Engineer: What is the target?

Analyst: A bacterial protein containing a glycosyl hydrolase family 32 N-terminal domain.

Engineer: The target sequence is: MISWARYEGNPVVKVRPGGYDAEFCSDGKVFRDGDHWVMIYFGVGQGGAHIMAAFSRDLLHWTSHPEPLYKAGGHPRGLDKTYAHKVSLVYDPARDTLFMYYCAVGDQGRGICLLTDKPVPALHGGP

The starting binder, a nanobody numbered sequentially along its chain, is: QVQLQESGGGSVQAGGSLRLSCVASGSTSGILSLDWYRQAPGKQRELVAGILSNGLSLYGDFVKGRFTISRDNAKNTVYLQMDSLKPEDTAVYYCAAFTEISPSRGEMYWGHGTQVTVSS

Computed backbone of the complex, before any changes:
């Protein structure tokens, strides 16, 4: 059994009045990016749930970008009209491409949508 | 202190393309993202695109795949490729650097802007 110590500086990412995470911050997922760490989380504010990013050099102090990484309502068919949240991020080395899966909520219900950081190149056959 | 210099603005006919550049200089080690914003007369400044230190991009609602942000980390330069330009894209475009100034605290630094004018 692991014995846990509580960090006294909690919460490590705080709401920001008037922002895209003014109501709450949730579902942080952390990965290393060079000499920084990046947290992808969702924030609630400005009429929806949005995918947000924060940065840290020490895993303890986090600085959130003021703009969403992806704002709810971006899908042309309205699939994420209300929420874009609960991200799963995967790097595909074969395509040199980041895949960002997220839970989308809109008028048609909810489902899993995908964004990529580059156009998805076709893989050519064989080694 | 971060200093930002935009270039590449100008006049173009609707349907045309422009490529904006922004060079960051000075104290650049704390830059977390390089972003483009725009402001048309009588409107609030709005996000166009940004690129985080890890290469992830963010785009404003109106972009709809017409604009692409990219960067050259060796030159501390961010580019905005604007295609299929429309008269409503007419605005002053500002480069912005979101910079960590101390742990848990960031600030946005702004360039002077470059005018983009799209005529019908």
């Amino acid at each position: 059994m692991i014995s846990w110590a509580r960090y006294e500086g909690n919460p490590v990412v705080k709401v920001r009045p008037g922002g895209y995470d003014a109501e709450f911050c949730s579902d942080g997922k952390v990965f290393r990016d060079g000499d920084h760490w990046v947290m992808i989380y969702f924030g609630v504010g400005q009429g929806g749930a949005h995918i947000m990013a924060a940065f840290s050099r020490d895993l303890l102090h986090w600085t959130s970008h003021p703009e969403p990484l992806y704002k709810a309502g971006g899908h042309p068919r309205g699939l994420d009209k209300t929420y874009a949240h609960k991200v799963s991020l995967v790097y595909d080395p074969a395509r040199d491409t980041l895949f960002m899966y997220y839970c989308a909520v809109g008028d048609q219900g909810r489902g899993i949508c995908l964004l990529t950081d580059k156009p998805v190149p076709a893989l050519h056959g064989g080694p | 202190q971060v200093q930002l210099q935009e270039s590449g603005g100008g006049s173009v006919q609707a349907g045309g393309s422009l490529r904006l550049s922004c060079v960051a200089s000075g104290s650049t080690s704390g830059i977390l993202s390089l972003d483009w914003y725009r402001q048309a007369p009588g409107k609030q400044r709005e996000l166009v695109a940004g690129i985080l230190s890890n290469g992830l991009s963010l785009y404003g609602d109106f972009v709809k795949g017409r604009f692409t942000i990219s960067r050259d980390n060796a030159k501390n330069t961010v580019y905005l490729q604007m295609d299929s330009l429309k008269p409503e894209d007419t605005a002053v475009y500002y480069c912005a650097a979101f910079t960590e100034i101390s742990p848990s605290r960031g600030e946005m630094y702004w360039g002077h802007g470059t005018q983009v004018t799209v005529s019908s």

Where does it sit?

Analyst: Across target strands bearing D33, V38, F55 and L98, and loops bearing R57, H61 through L69, and K71. All structures and binding effects here come from prediction, not laboratory measurement. Each variant builds on the running best and is compared with it.

Engineer: In the binder's CDR1, L32 rests against target F55 and T63. Does L32->M make it a weaker binder?

Analyst: No, predicted binding is about unchanged, so leucine stays. Methionine keeps F55 but loses T63, and binder S104 loses a hydrogen bond to target W62. Another hydrophobic side chain seems adequate here.

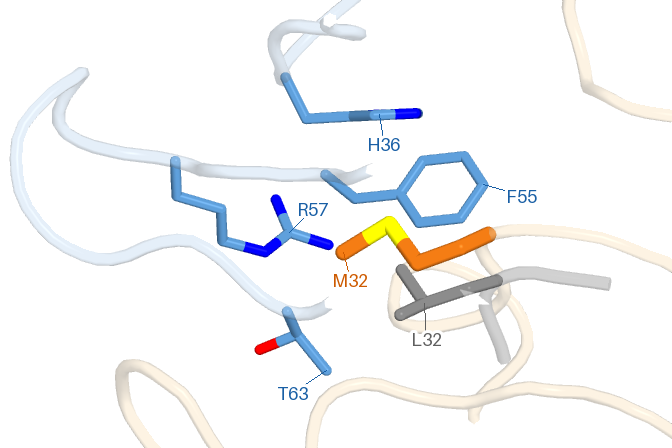
L32->M beside target H36, F55, R57 and T63, with old side chains gray, new ones orange and target residues blue. Only one of the repeated predictions is pictured each time, with dashes for its possible hydrogen bonds; only those that persist from model to model count as bonds in the text.

Engineer: In CDR2, N54 hydrogen-bonds through its backbone to target D33, L56 touches target L69 and L98, and L58 touches L69. In which direction does N54->K + L56->D + L58->F push binding?

Analyst: Downward, in the prediction. K54 and F58 retain the old contacts, but D56 trades hydrophobic packing for a place near the acidic target residues D33 and D117. Repulsion is a likely cause, though no substitution is isolated.

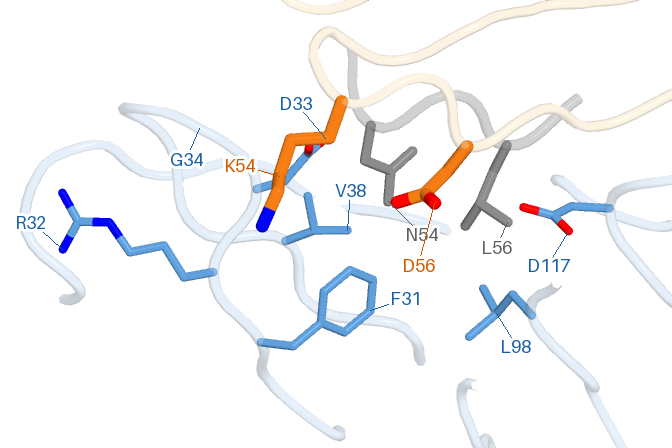
N54->K and L56->D near target D33, G34, L98 and D117.

Engineer: M108, in CDR3, lies against target P66. Does M108->Q weaken or strengthen the association?

Analyst: The prediction shows neither, so methionine stays. Glutamine only grazes P66, suggesting that methionine's contact contributes little.

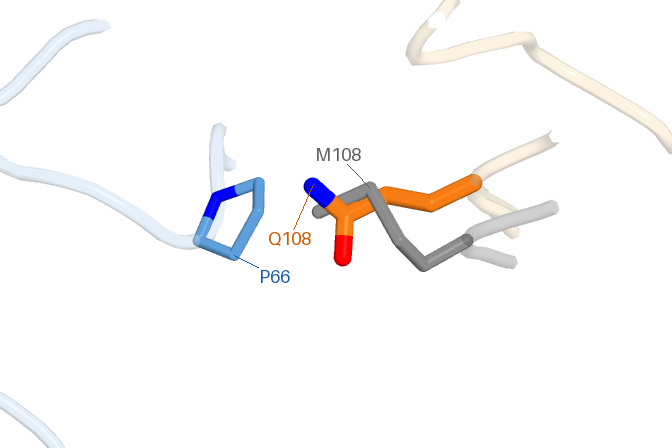
M108->Q beside target P66.

Engineer: Binder S33 hydrogen-bonds to target H65, L56 meets target L69 and L98, and CDR3's S102 skims target T63. Does binding survive S33->A + L56->W + S102->D intact?

Analyst: Yes, and it is predicted to improve, making this the running best. A33 gives up the hydrogen bond and D102 hardly touches anything, while W56 adds target V38, I40 and L89 to leucine's contacts. The large ring plausibly fills a hydrophobic patch, but the gain belongs to the set.

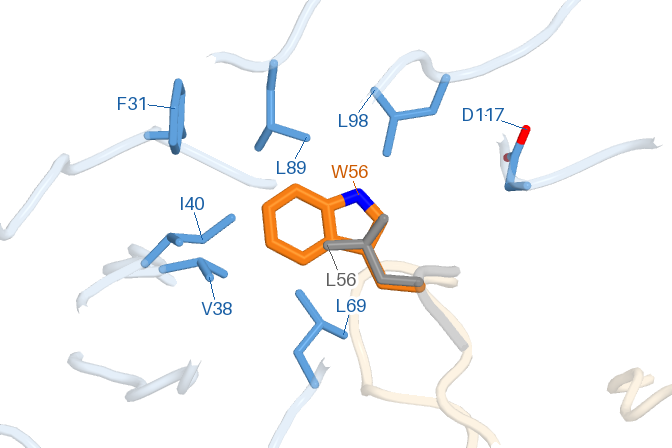
L56->W among target V38, I40, L69, L89 and L98.

Engineer: CDR3's E100 forms a salt bridge with target R57. Does E100->S weaken the binder?

Analyst: Yes, predicted binding is weaker. Serine is short and uncharged and scarcely reaches R57, so the missing charge pair is the likely cost. Binder L32 and W56 also lose some packing.

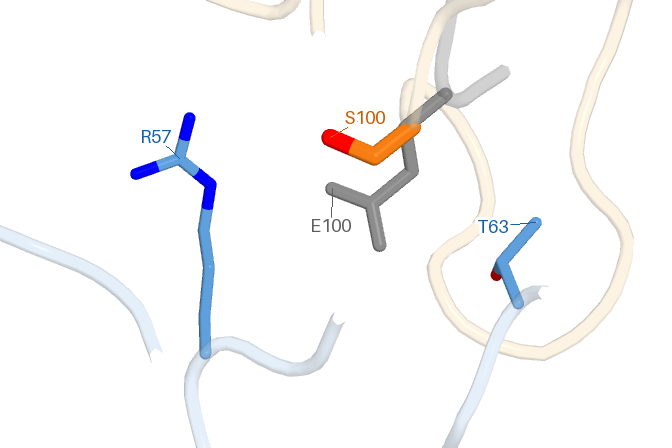
E100->S near target R57 and T63.

Engineer: Back to binder L32, against target F55 and T63. Which way does L32->N move binding?

Analyst: Sharply downward, as modelled. Asparagine keeps F55 and loses T63, just as methionine does, so the difference is probably a polar amide against an aromatic ring. Binder W56 also slips off target V38 and L89.

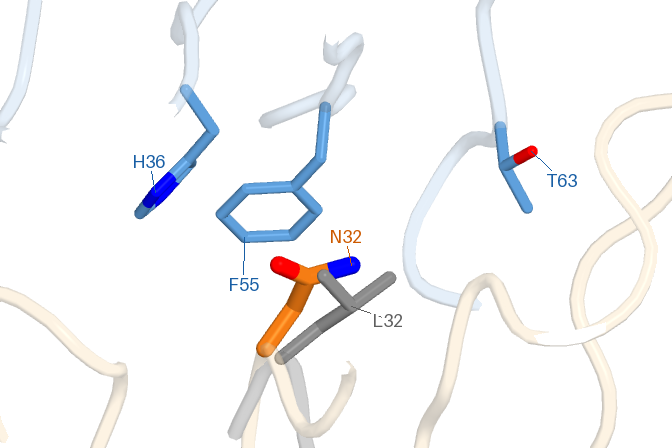
L32->N beside target H36, F55 and T63.

Engineer: Binder N54 now lies against target D33 and V38. Does N54->T weaken or strengthen the association?

Analyst: It strengthens the predicted association and becomes the running best. Threonine touches the same residues, and binder W56 actually loses target L89, so the contacts don't explain the gain. Perhaps a compact, branched side chain fits better beside V38.

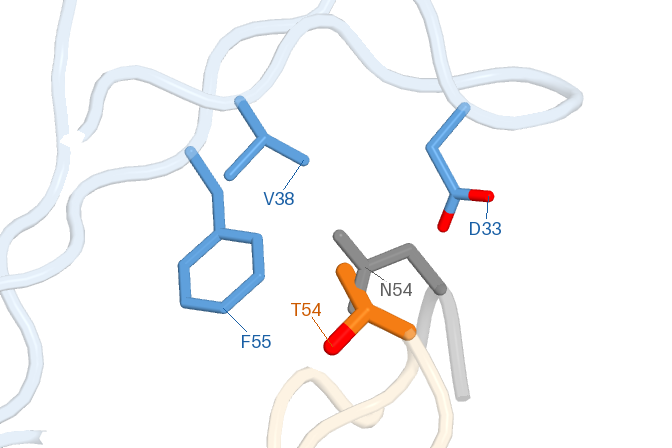
N54->T near target D33, V38 and F55.

Engineer: Binder T54 touches target D33 and V38, L58 touches target L69, and F98 covers target T63 through P66. Does binding survive T54->N + L58->F + F98->W intact?

Analyst: No, it is predicted to weaken. F58 adds target H65 and W98 adds target F55, but N54 misses V38, and binder Y37 loses its hydrogen bond to target E67. Undoing the threonine could account for the drop, so the larger rings can't be judged separately.

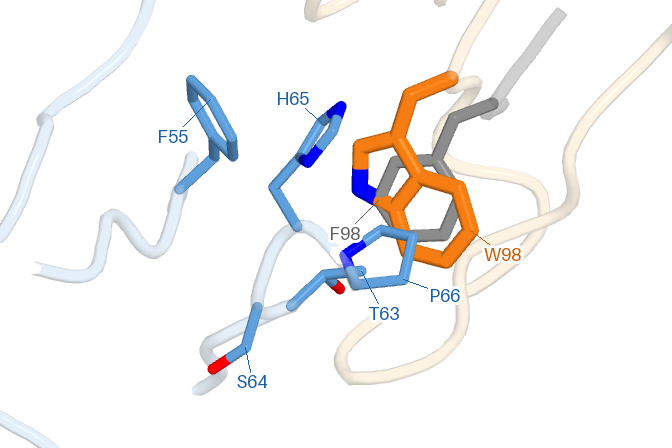
F98->W beside target F55, T63, S64, H65 and P66.

Engineer: CDR1's S29 only brushes target R57. Does S29->G make for a weaker binder?

Analyst: No, computed binding is much the same, and serine stays. Glycine is equally peripheral, so this side chain seems dispensable.

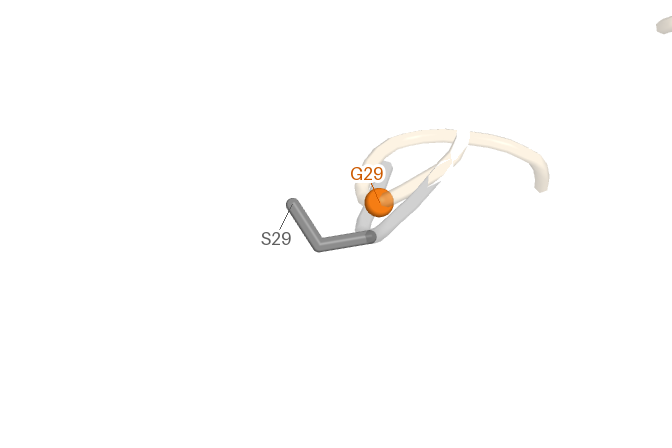
S29->G, with no target residue close enough to draw.

Engineer: Binder L52 sits against target F55 and H65, T54 against target D33 and V38, and P103 against target H61. Where does L52->P + T54->Y + P103->V push binding?

Analyst: Far downward in the prediction, with no reliable placement of the binder and so no contacts to interpret. Proline might distort CDR2, or tyrosine might crowd it, but the cause is unresolved.

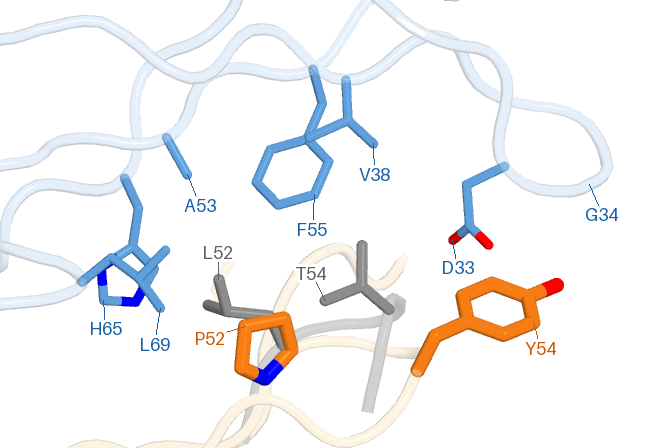
T54->Y and L52->P laid onto the earlier design's pose, near target D33, V38, F55 and H65.

Engineer: Take binder L52 alone, against target F55 and H65. Does L52->W weaken or strengthen the association?

Analyst: The prediction has it weakening. Tryptophan adds target A53 and L69, but binder L32 loses target T63 and T54 loses target V38. Its bulk probably nudges the neighbours out of place.

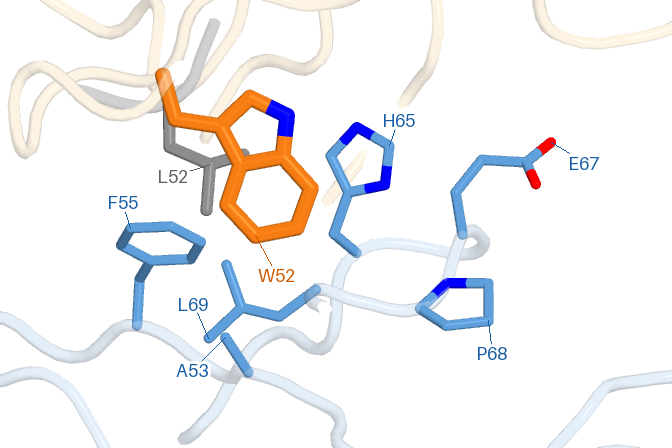
L52->W among target A53, F55, H65 and L69.

Engineer: With binder T54 against target D33 and V38, does binding survive T54->Q intact?

Analyst: No, predicted binding falls steeply and the binder shifts. Q54 makes a backbone hydrogen bond to D33 but leaves V38, while binder W56 loses target V38 and L69. The longer side chain seems to unseat CDR2 from the hydrophobic patch.

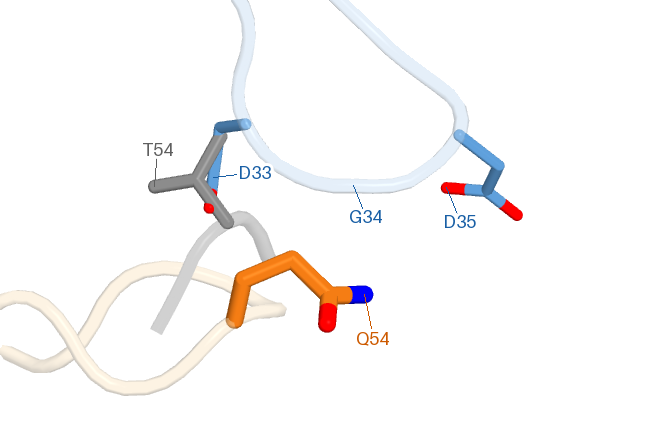
T54->Q near target D33, G34 and D35, with the old binder laid onto the new pose.

Engineer: The binder's D35 hydrogen-bonds to target H65. Does D35->T make it a weaker binder?

Analyst: Yes, much weaker by prediction. Threonine hardly reaches H65, and the bond is gone. Aspartate's carboxylate probably anchors that histidine in a way a short hydroxyl side chain cannot.

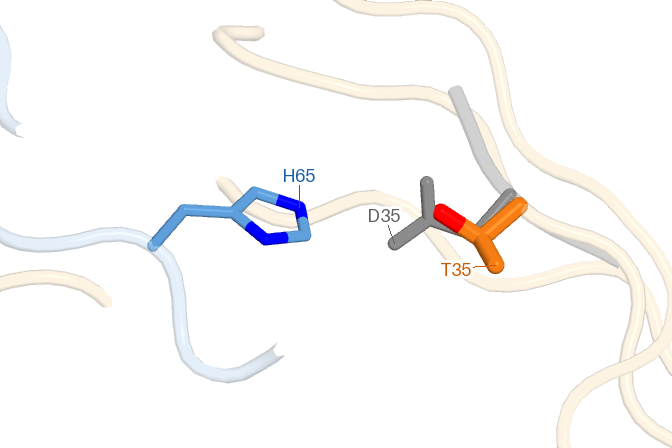
D35->T beside target H65.

Engineer: Return to binder M108, on target P66. In which direction does M108->Y push binding?

Analyst: Upward, as computed, and this is the new running best. Tyrosine keeps P66, and binder A33 settles against target H65. Aromatic rings stack well on proline, which may explain why tyrosine offers more than methionine or glutamine.

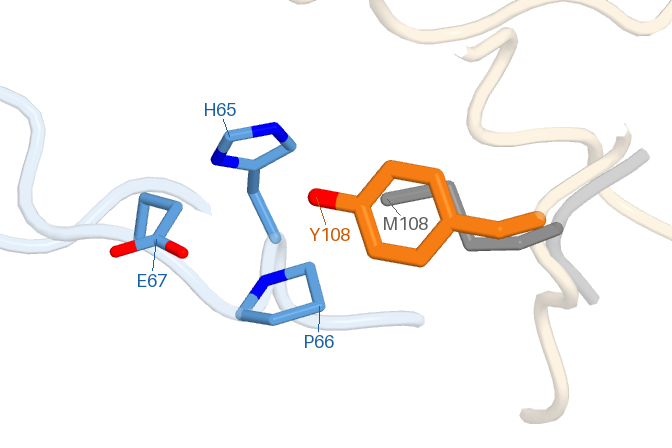
M108->Y near target H65, P66 and E67.

Engineer: Binder D102 just skims target T63. Does D102->S weaken or strengthen the association?

Analyst: Neither, in the prediction, so aspartate stays. Serine makes as little contact, suggesting that the earlier three-part gain comes from binder position 33, 56 or both.

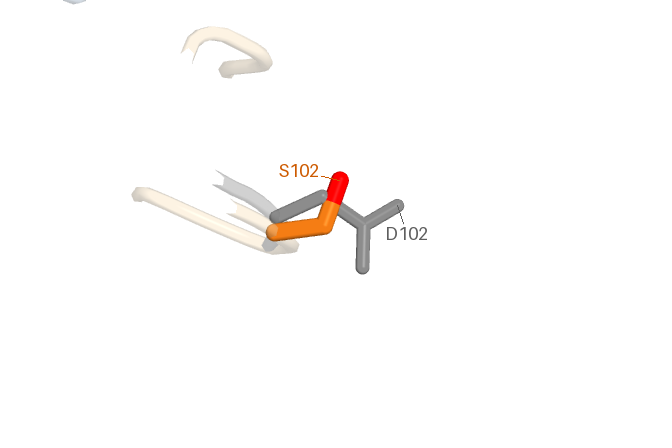
D102->S, with no target residue close enough to draw.

Engineer: Binder A33 touches target H65, T54 touches target D33 and V38, and R105's backbone hydrogen-bonds to target T63. Does binding survive A33->H + T54->M + R105->Q intact?

Analyst: No, predicted binding drops heavily, and no trustworthy arrangement emerges. Methionine may be too long at 54, as glutamine seems to be, and histidine may crowd H65, but neither is isolated.

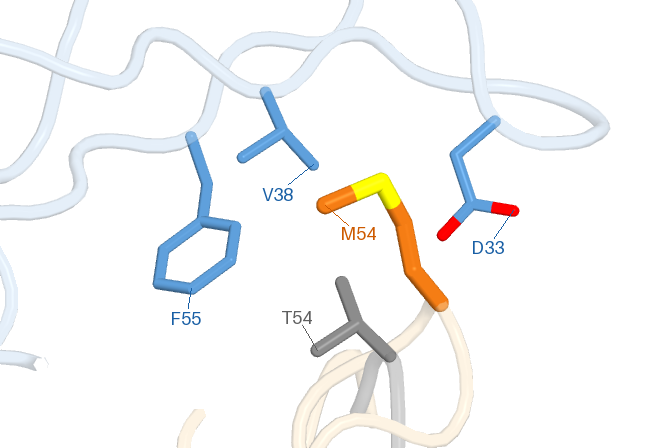
T54->M near target D33, V38 and F55.

Engineer: Binder D35 bonds to target H65, F98 spans target T63 through P66, and R105's backbone holds T63. Does D35->L + F98->N + R105->S weaken the binder?

Analyst: Yes, greatly, according to the prediction, which cannot place the binder with confidence. Removing both the carboxylate and the aromatic ring around H65 is a plausible cause, though their shares are unknown.

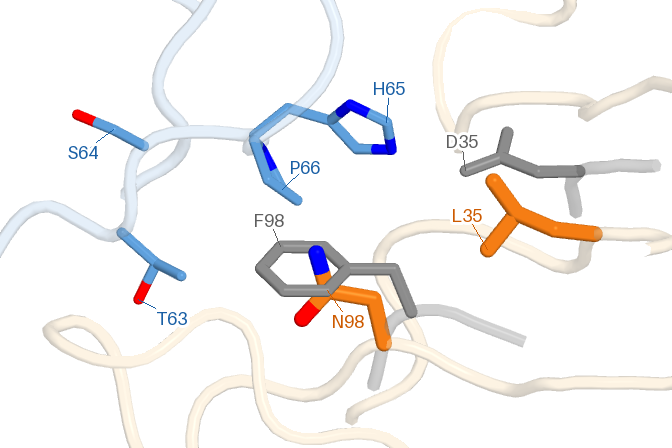
F98->N and D35->L near target T63, S64, H65 and P66.

Engineer: CDR1's G30 makes only glancing contact with target R57. Which way does G30->K push binding?

Analyst: Nowhere; predicted binding stays about level, and glycine remains. Lysine hardly meets R57 either, so the like charges probably stay apart.

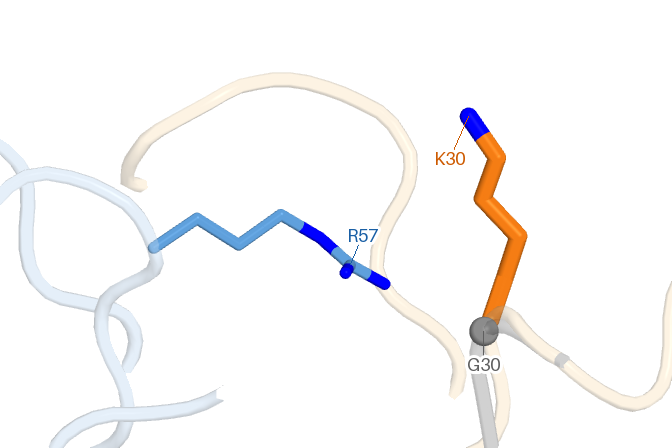
G30->K near target R57.

Engineer: Which design is best overall?

Analyst: The one carrying S33->A + N54->T + L56->W + S102->D + M108->Y. It has a confidently modelled interface and is predicted to bind far better than the start.

Its sequence is: QVQLQESGGGSVQAGGSLRLSCVASGSTSGILALDWYRQAPGKQRELVAGILSTGWSLYGDFVKGRFTISRDNAKNTVYLQMDSLKPEDTAVYYCAAFTEIDPSRGEYYWGHGTQVTVSS

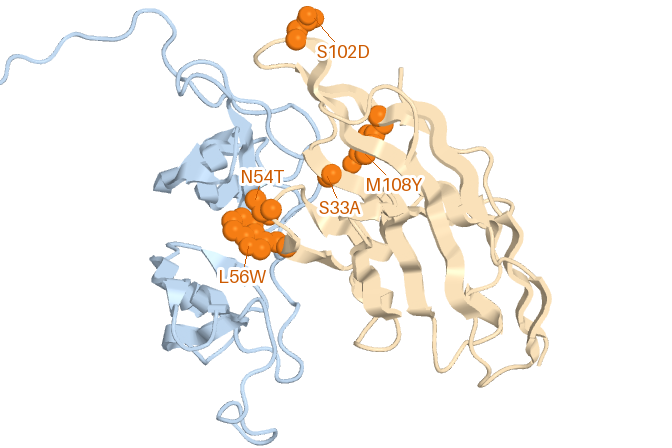
The final complex, with the target pale blue, the binder pale orange and side chains that differ from the start as orange spheres.

Engineer: What does this target want from a binder?

Analyst: The predictions favor hydrophobic packing flanked by polar anchors. In the binder, that means leucine or methionine at 32 and leucine at 52 against target F55, and a compact threonine at 54. The best design also spreads W56 over target V38, I40, L69 and L98, and sets aromatic F98 and Y108 along the target loop around P66.

Binder D35 should keep its hydrogen bond to target H65, and E100 its salt bridge to target R57. The framework pairings, binder Y37 with target E67 and binder D61 with target K71, are present at both start and finish but never varied. Binder positions 29, 30 and 102 look tolerant.

The predictions argue against a polar amide at binder position 32, tryptophan's bulk at 52, a long side chain at 54, losing either acid at 35 or 100 and, less certainly, a negative charge at 56.